Worked mutations in a nanobody against a nucleoside phosphorylase

The target is pyrimidine/purine nucleoside phosphorylase from Gallionellaceae, possibly one domain of it: MSDKFDNVSVGKKANVFFDGKCVSHSVYFSDGSRKTCGVILPDSQLTFNVGAPELMEITCGECSVKVAGESAFKTYAAGSSFKVAGNSSFEIRTGAEAVDYVCSFG
The starting nanobody, which is the first working design: EVQLVESGGGLVQAGESLRLSCAASGSTSNIEGAGWYRQPPGKQREGVAAIFIGGLMYYAESVKGRFAISKANAKNTVYLQMNSLRPEDTAVYYCKVHLPISTYWGQGTQVTVSS

Structure prediction before any mutation:
């Protein structure tokens, strides 16, 4: 996985959620698709409601995630990913370290 | 919860125009980007037009010069103006809207162009 995206448009205004516990920027590709690159702060327990299907790639740190319909939380560290079906949700928990991610939308 | 409400479809004759609307209800955020897709009978969904962050626009070759995408941030609404319609433009049209929290698809609106 590359550490960067090339030839993209980046939204200058940050997306701020959960009272600042999650911050991201939107990244647009030439084909019209969008990803977000974001950070979830330490000691966070956040529930995201998903419109279009998502791929969440963890790029730094480690978190625990429970996708709706699954029975238990699973650990995801840098280099791992999880998918979320459209019109579903997931809960993500961070420990003492922040977590970096890239979210892709289907 | 955010929902997309598409409208403006219908039955028209070749050469006529329609304007599709897609409103993002339940959102407190402005639309960052959007696109229109269509699914012709018996075919796969295909991209028609997109408006990117910063206002850059994309159009499929089959619709260039005839269709125009726009957005009205104050109304959280995306439009597709479809001029000089042809029978091959017959399809279910879907909007796709990028908001800060997620991306959303509309449920679709039928456009039928008779010869």
């Amino acid at each position: 996985m590359s550490d960067k995206f090339d030839n993209v448009s980046v939204g200058k205004k940050a997306n701020v959620f959960f009272d600042g516990k999650c911050v991201s920027h939107s990244v647009y590709f030439s084909d019209g698709s969008r990803k977000t690159c974001g950070v979830i702060l330490p000691d966070s327990q956040l529930t995201f409601n998903v419109g279009a299907p998502e791929l969440m790639e963890i790029t730094c740190g480690e978190c625990s995630v429970k996708v709706a319909g699954e029975s238990a939380f699973k650990t995801y560290a840098a280099g791992s990913s999880f998918k979320v079906a459209g019109n579903s949700s997931f809960e993500i928990r961070t420990g003492a370290e922040a977590v970096d991610y890239v979210c892709s939308f289907g | 919860e955010v929902q997309l409400v598409e409208s403006g479809g219908g039955l028209v004759q070749a050469g006529e125009s329609l304007r599709l609307s897609c409103a993002a209800s339940g959102s407190t955020s402005n639309i960052e980007g959007a696109g229109w897709y269509r699914q012709p009978p018996g075919k796969q969904r295909e991209g028609v037009a997109a408006i990117f962050i910063g206002g850059l626009m994309y159009y499929a070759e089959s619709v260039k010069g005839r269709f125009a995408i726009s957005k009205a941030n104050a109304k959280n609404t995306v439009y597709l103006q479809m001029n000089s319609l042809r029978p091959e433009d017959t399809a279910v049209y879907y909007c796709k809207v990028h908001l800060p929290i997620s991306t959303y698809w509309g449920q679709g609106t039928q456009v039928t162009v008779s010869s």
Every structure and outcome below is computed, not measured: these are the effects a structure prediction model expects, and real binding may differ.

1. Problem: T103 lies in CDR3 of the binder. The mutation T103→D replaces a small, neutral, polar side chain with an acidic one. How does the mutant compare with the starting design?
Solution: Predicted binding is essentially unchanged, so T103 stays. In the working design, T103 hydrogen-bonds to the target's R34, pairs backbone to backbone with A52, and packs against A52 and F105. D103 forms a salt bridge with R34 and keeps the backbone pairing and the F105 contact, but loses its packing on A52. The new charge pairing probably offsets what is lost.

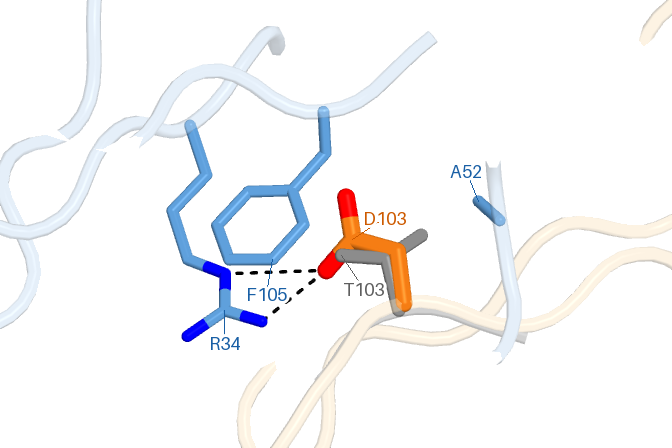
Close-up of T103→D, with the old side chain in gray, the new one in orange and the target's R34, A52 and F105 in blue. Here and below, any dashes link polar atoms that lie close in one sampled model; only those that persist from model to model count as bonds in the text.

2. Problem: H98 is also in CDR3. H98→L exchanges a polar aromatic ring for a greasy, non-aromatic chain. What follows?
Solution: The mutant shows a large predicted loss, and the working design keeps H98. There, H98 packs against Y28 and R34 of the target. With L98 the model settles on no reliable placement, so there are no new contacts to read. A likely reason is that leucine lacks histidine's polar ring, which suits a neighborhood containing a tyrosine and an arginine.

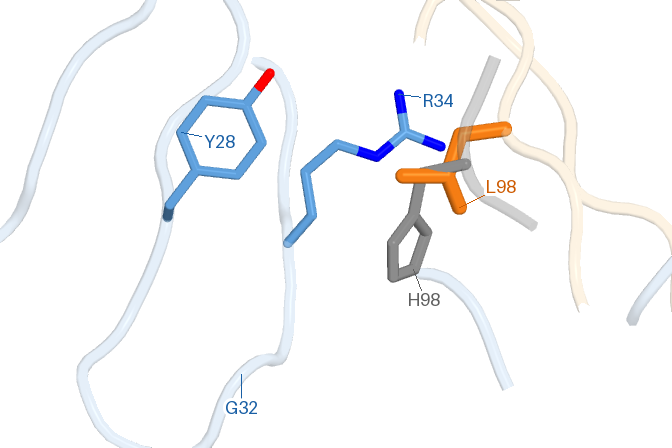
Close-up of H98→L with the target's Y28, G32 and R34.

3. Problem: S102→A, again in CDR3, removes a hydroxyl group and leaves a small, nonpolar side chain. Is the hydroxyl worth having?
Solution: The predicted effect is positive, and A102 enters the working design. S102 uses its side chain to hydrogen-bond to the target's E54 and to the backbone of G51; both bonds disappear. The hydrogen bond from the binder's own backbone at 102 to R34 remains. The contacts alone don't explain a gain, but the serine's bonds may not repay the cost of burying a polar group.

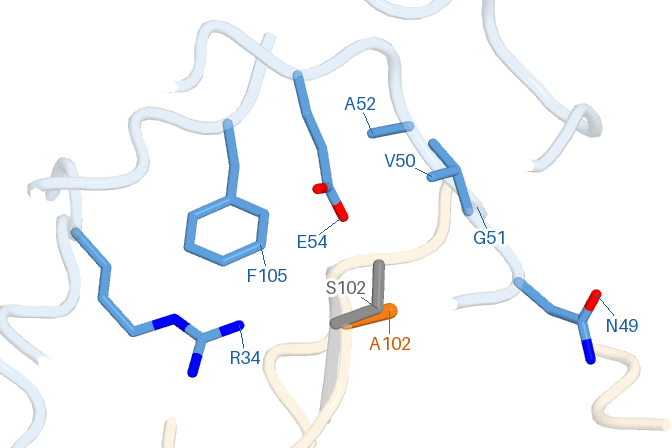
Close-up of S102→A with the target's R34, N49, V50, G51, A52, E54 and F105.

4. Problem: E32 sits in CDR1. E32→D keeps the negative charge but shortens the side chain by one carbon. Does the charge suffice?
Solution: The mutant ranks lower in the predictions, so E32 is retained. E32 hydrogen-bonds to the target's S26 and Y28, packs on Y28, and forms a salt bridge with R34. D32 only grazes N15, S26, Y28 and R34. Elsewhere, W105 gains packing on A52 while H98 loses its packing on Y28. The shorter acid probably cannot reach its partners as well.

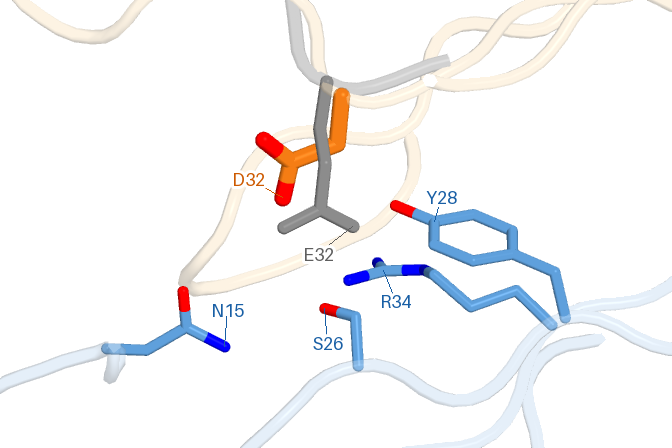
Close-up of E32→D with the target's N15, S26, Y28 and R34.

5. Problem: P100→L, in CDR3, trades a rigid, compact residue for a flexible, larger one. Both are nonpolar. Are they interchangeable here?
Solution: No: predicted binding is strongly reduced, and P100 stays. In the working design P100 packs against N15 and F17 of the target. The L100 mutant gives no dependable pose, so its contacts cannot be compared. Since leucine is greasy too, the difference may lie in proline's compact, rigid shape.

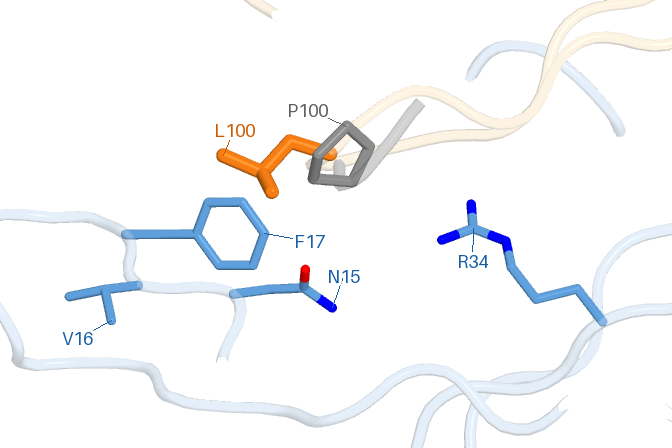
Close-up of P100→L with the target's N15, V16, F17 and R34.

6. Problem: Return to CDR1. E32→K keeps a long side chain but reverses its charge from negative to positive. What is the effect?
Solution: A large predicted loss; the working design still carries E32. The glutamate's salt bridge with the target's R34, its hydrogen bonds to S26 and Y28, and its packing on Y28 have no modelled replacement, because the mutant's binding position is uncertain. Lysine would bring positive charge toward a positively charged arginine, and repulsion is the likely problem.

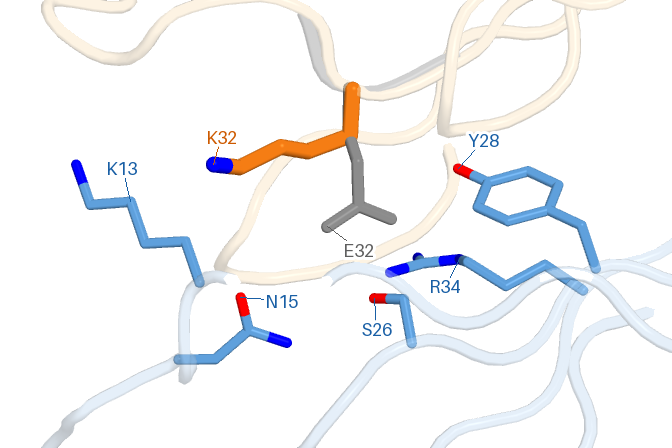
Close-up of E32→K, the mutant laid onto the earlier design's pose, with the target's K13, N15, S26, Y28 and R34.

7. Problem: H98→F keeps an aromatic ring in CDR3 but removes its polar nitrogens. Is the ring enough?
Solution: The mutant ranks far lower by prediction, and H98 remains. In the current working design H98 packs on the target's Y28 and R34 and also hydrogen-bonds to R34. Phenylalanine cannot make that hydrogen bond, and the model finds no trustworthy pose for F98. Together with the leucine result, this suggests that histidine's polarity matters, not just its ring.

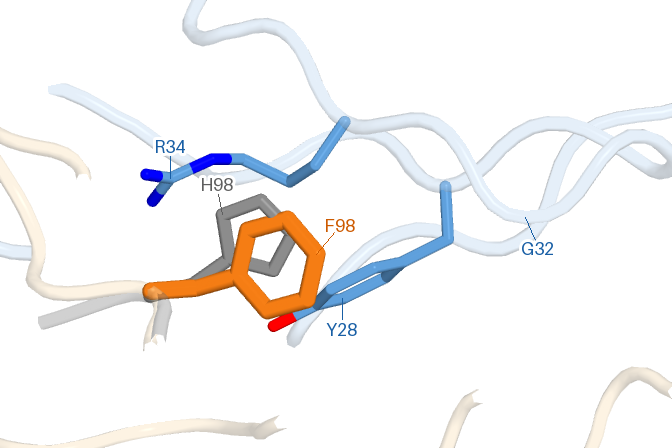
Close-up of H98→F with the target's Y28, G32 and R34.

8. Problem: A102→N puts a polar side chain back at this CDR3 position, larger than the original serine. Does the new polar group help?
Solution: The predicted effect is negative, so A102 is kept. The backbone hydrogen bond from 102 to the target's R34 survives, and N102 adds a side-chain hydrogen bond to the backbone of N49. An extra bond therefore accompanies a poorer ranking. As with serine, the cost of burying polarity may outweigh the bond.

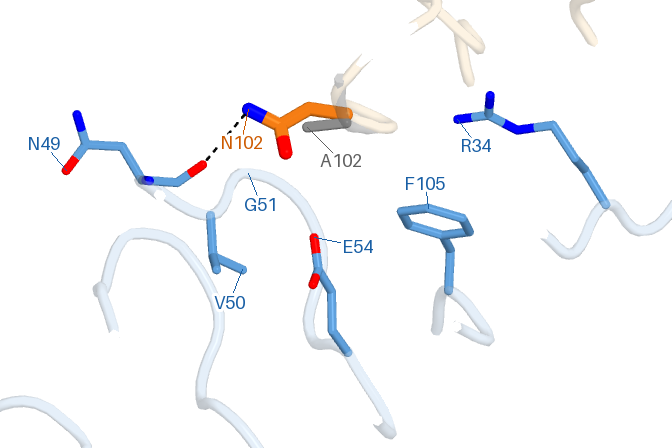
Close-up of A102→N with the target's R34, N49, V50, G51, E54 and F105.

9. Problem: Y58 belongs to CDR2. Y58→F removes only the hydroxyl and keeps the aromatic ring. Does the mutant gain or lose?
Solution: Neither, as far as the model can tell: predicted binding is about the same, and Y58 stays. Neither Y58 nor F58 makes a steady contact with the target in these poses, which fits the lack of change.

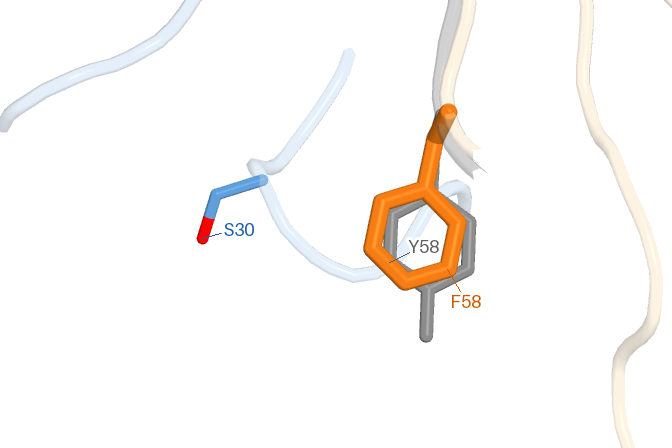
Close-up of Y58→F with the target's S30.

10. Problem: T103→R places a long, positively charged side chain at the CDR3 position where aspartate was tried. What happens now?
Solution: The model predicts a large loss, and T103 stays in the working design. T103's hydrogen bond to the target's R34, its backbone pairing with A52, and its packing on A52 and F105 give way to a mutant with no clear pose. R103 would bring a second positive charge near R34, as well as much more bulk; either could be responsible.

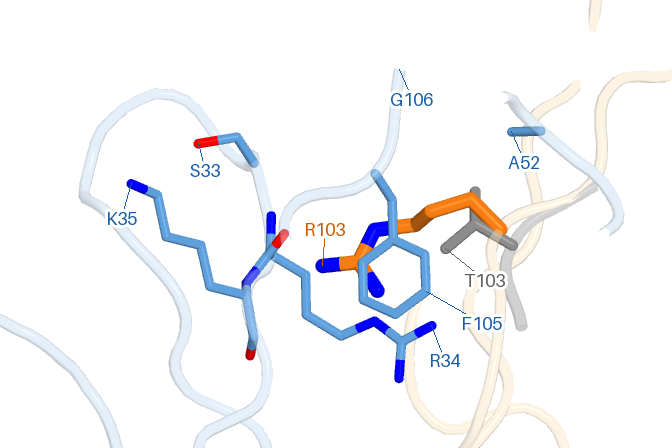
Close-up of T103→R, the mutant laid onto the earlier design's pose, with the target's S33, R34, K35, A52, F105 and G106.

11. Problem: L99→F, in CDR3, swaps one nonpolar side chain for a larger aromatic one. Does the added ring find a use?
Solution: Predicted binding hardly moves, and L99 is retained. In both versions, residue 99 hydrogen-bonds to the target's R34 through its own backbone, which the mutation leaves in place. Y58 gains packing on D31, without a clear benefit in rank. The side chain at 99 itself shows no contact, so its identity probably matters little.

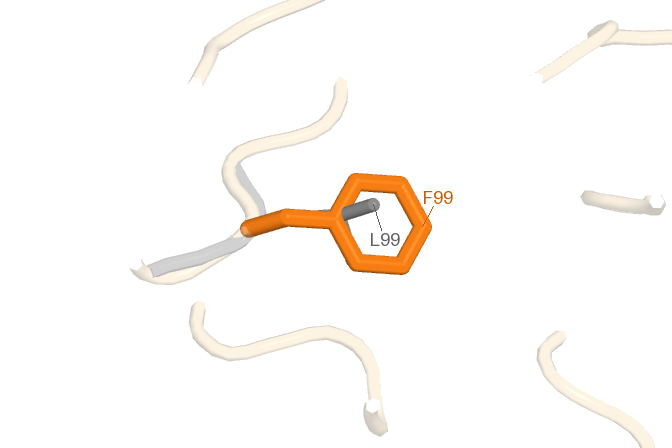
Close-up of L99→F; no target residue is close enough to be drawn.

12. Problem: T103→A trims the CDR3 threonine to a single methyl group. Its hydroxyl goes, and so does some bulk. Is the trade worthwhile?
Solution: The mutant ranks far higher by prediction and becomes the working design. A103 gives up the hydrogen bond to the target's R34 and the packing on A52, but keeps the backbone pairing with A52 and the contact with F105. In CDR2, A50 now packs on G32, F52 on R34 and L56 on Y28. Against that, H98 loses its packing on Y28, and A102 its backbone hydrogen bond to R34. The smaller side chain may let CDR2 settle closer to the target.

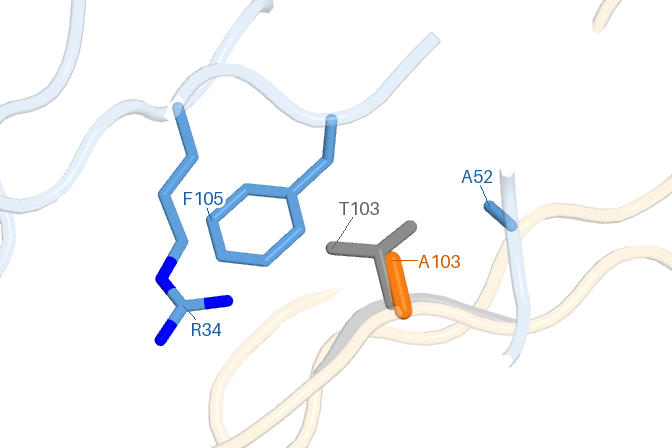
Close-up of T103→A with the target's R34, A52 and F105.

13. Problem: Y58→V replaces the CDR2 tyrosine with a small, branched, nonpolar residue. How does this mutant fare in the new working design?
Solution: Predicted binding falls sharply, and Y58 stays. In this working design, Y58 packs on S30, D31 and G32 of the target, unlike in the earlier Y58→F comparison. V58 yields no reliable pose. Valine has no aromatic ring with which to cover that stretch, a plausible reason for the loss.

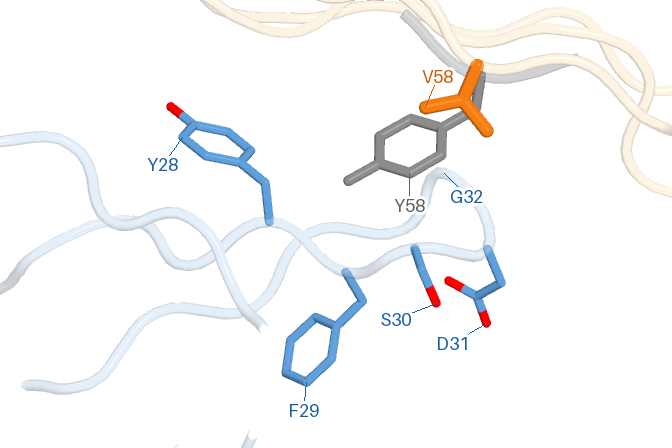
Close-up of Y58→V, the mutant laid onto the earlier design's pose, with the target's Y28, F29, S30, D31 and G32.

14. Problem: Y58→L offers a larger nonpolar side chain than valine, still without a ring. Does the extra size rescue the position?
Solution: It does not; the outcome is another large predicted loss, and Y58 is kept. Its packing on the target's S30, D31 and G32 is again replaced by an unresolved pose. Since both nonaromatic replacements fail in the model, the flat ring of tyrosine seems to be what this site uses.

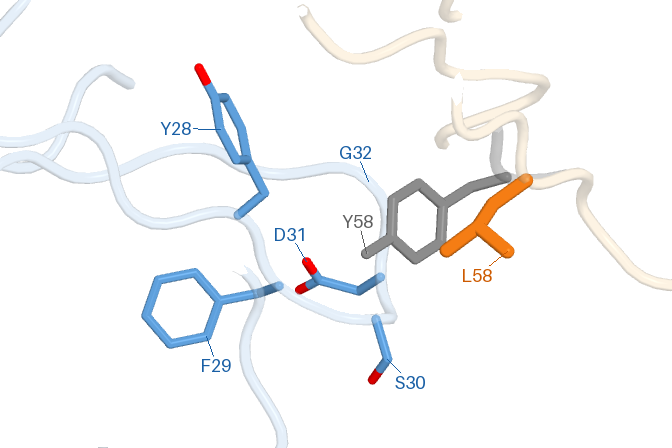
Close-up of Y58→L, the mutant laid onto the earlier design's pose, with the target's Y28, F29, S30, D31 and G32.

15. Problem: A103→V enlarges the CDR3 alanine while keeping it nonpolar. Can more greasy surface improve the fit?
Solution: The mutant ranks far lower in the predictions, so A103 stays. V103 keeps the backbone pairing with the target's A52 and the packing on F105, and even adds packing on A52. The losses are elsewhere: A50 leaves G32, I53 leaves Y28, and K96 drops its hydrogen bond to the backbone of F105. Added bulk at 103 probably disturbs the surrounding fit.

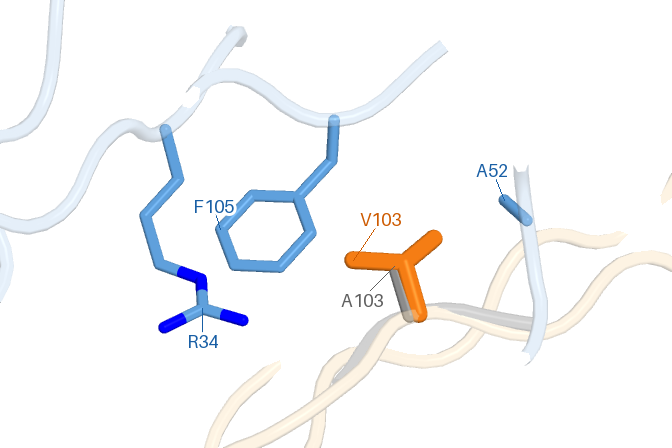
Close-up of A103→V with the target's R34, A52 and F105.

16. Problem: I101→Y, in CDR3, replaces a compact nonpolar side chain with a larger aromatic one bearing a hydroxyl. Does it suit the same place?
Solution: A predicted loss, though not among the largest; I101 remains. I101 packs on both F17 and F48 of the target, whereas Y101 holds only F17. A102 regains its backbone hydrogen bond to R34, but I53 loses Y28 and K96 loses its packing on F105. The bulkier, more polar tyrosine probably fits less well between greasy partners.

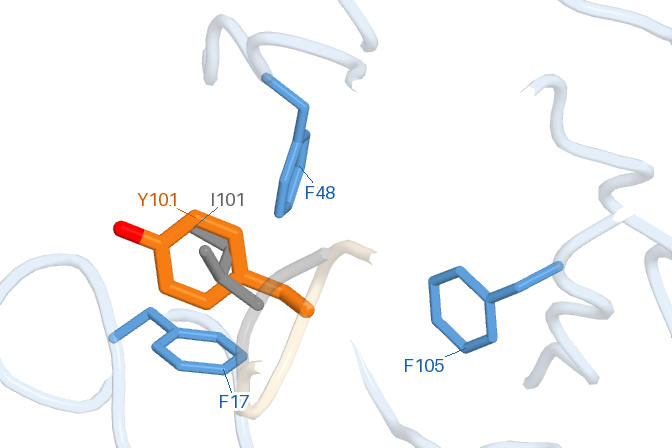
Close-up of I101→Y with the target's F17, F48 and F105.

The best design overall is the working design carrying S102→A and T103→A, predicted to rank far better than the start: EVQLVESGGGLVQAGESLRLSCAASGSTSNIEGAGWYRQPPGKQREGVAAIFIGGLMYYAESVKGRFAISKANAKNTVYLQMNSLRPEDTAVYYCKVHLPIAAYWGQGTQVTVSS

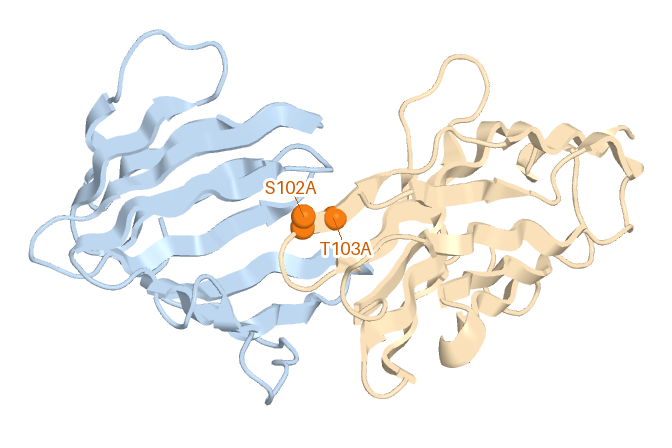
The whole final complex, with the target in pale blue, the binder in pale orange and the side chains that differ from the start as orange spheres.

What this target wants from a binder, as far as the predictions show, is a close fit around R34 and its neighbors. At 32, they favor a long acidic side chain that can reach the target's R34, S26 and Y28; a shorter acid is weaker, and a positive charge is much worse. At 98, histidine is favored over both leucine and phenylalanine, so a polar ring seems best.

At 100 and 101, compact nonpolar residues suit the surface around the target's N15, F17 and F48: proline outranks leucine, and isoleucine outranks tyrosine. At 102 and 103, alanine is the best residue tried. Extra hydrogen bonds at 102 do not bring a better rank, and at 103 every larger side chain tested ranks below alanine, with arginine especially poor against threonine.

At 58, keep an aromatic residue facing S30, D31 and G32. Valine and leucine are strongly disfavored; phenylalanine matched tyrosine, but only before that contact had formed, so its value in the final design remains open. Position 99 appears tolerant, since it works through its backbone. Above all, avoid positive charge near R34, and avoid bulk where CDR3 meets A52 and F105.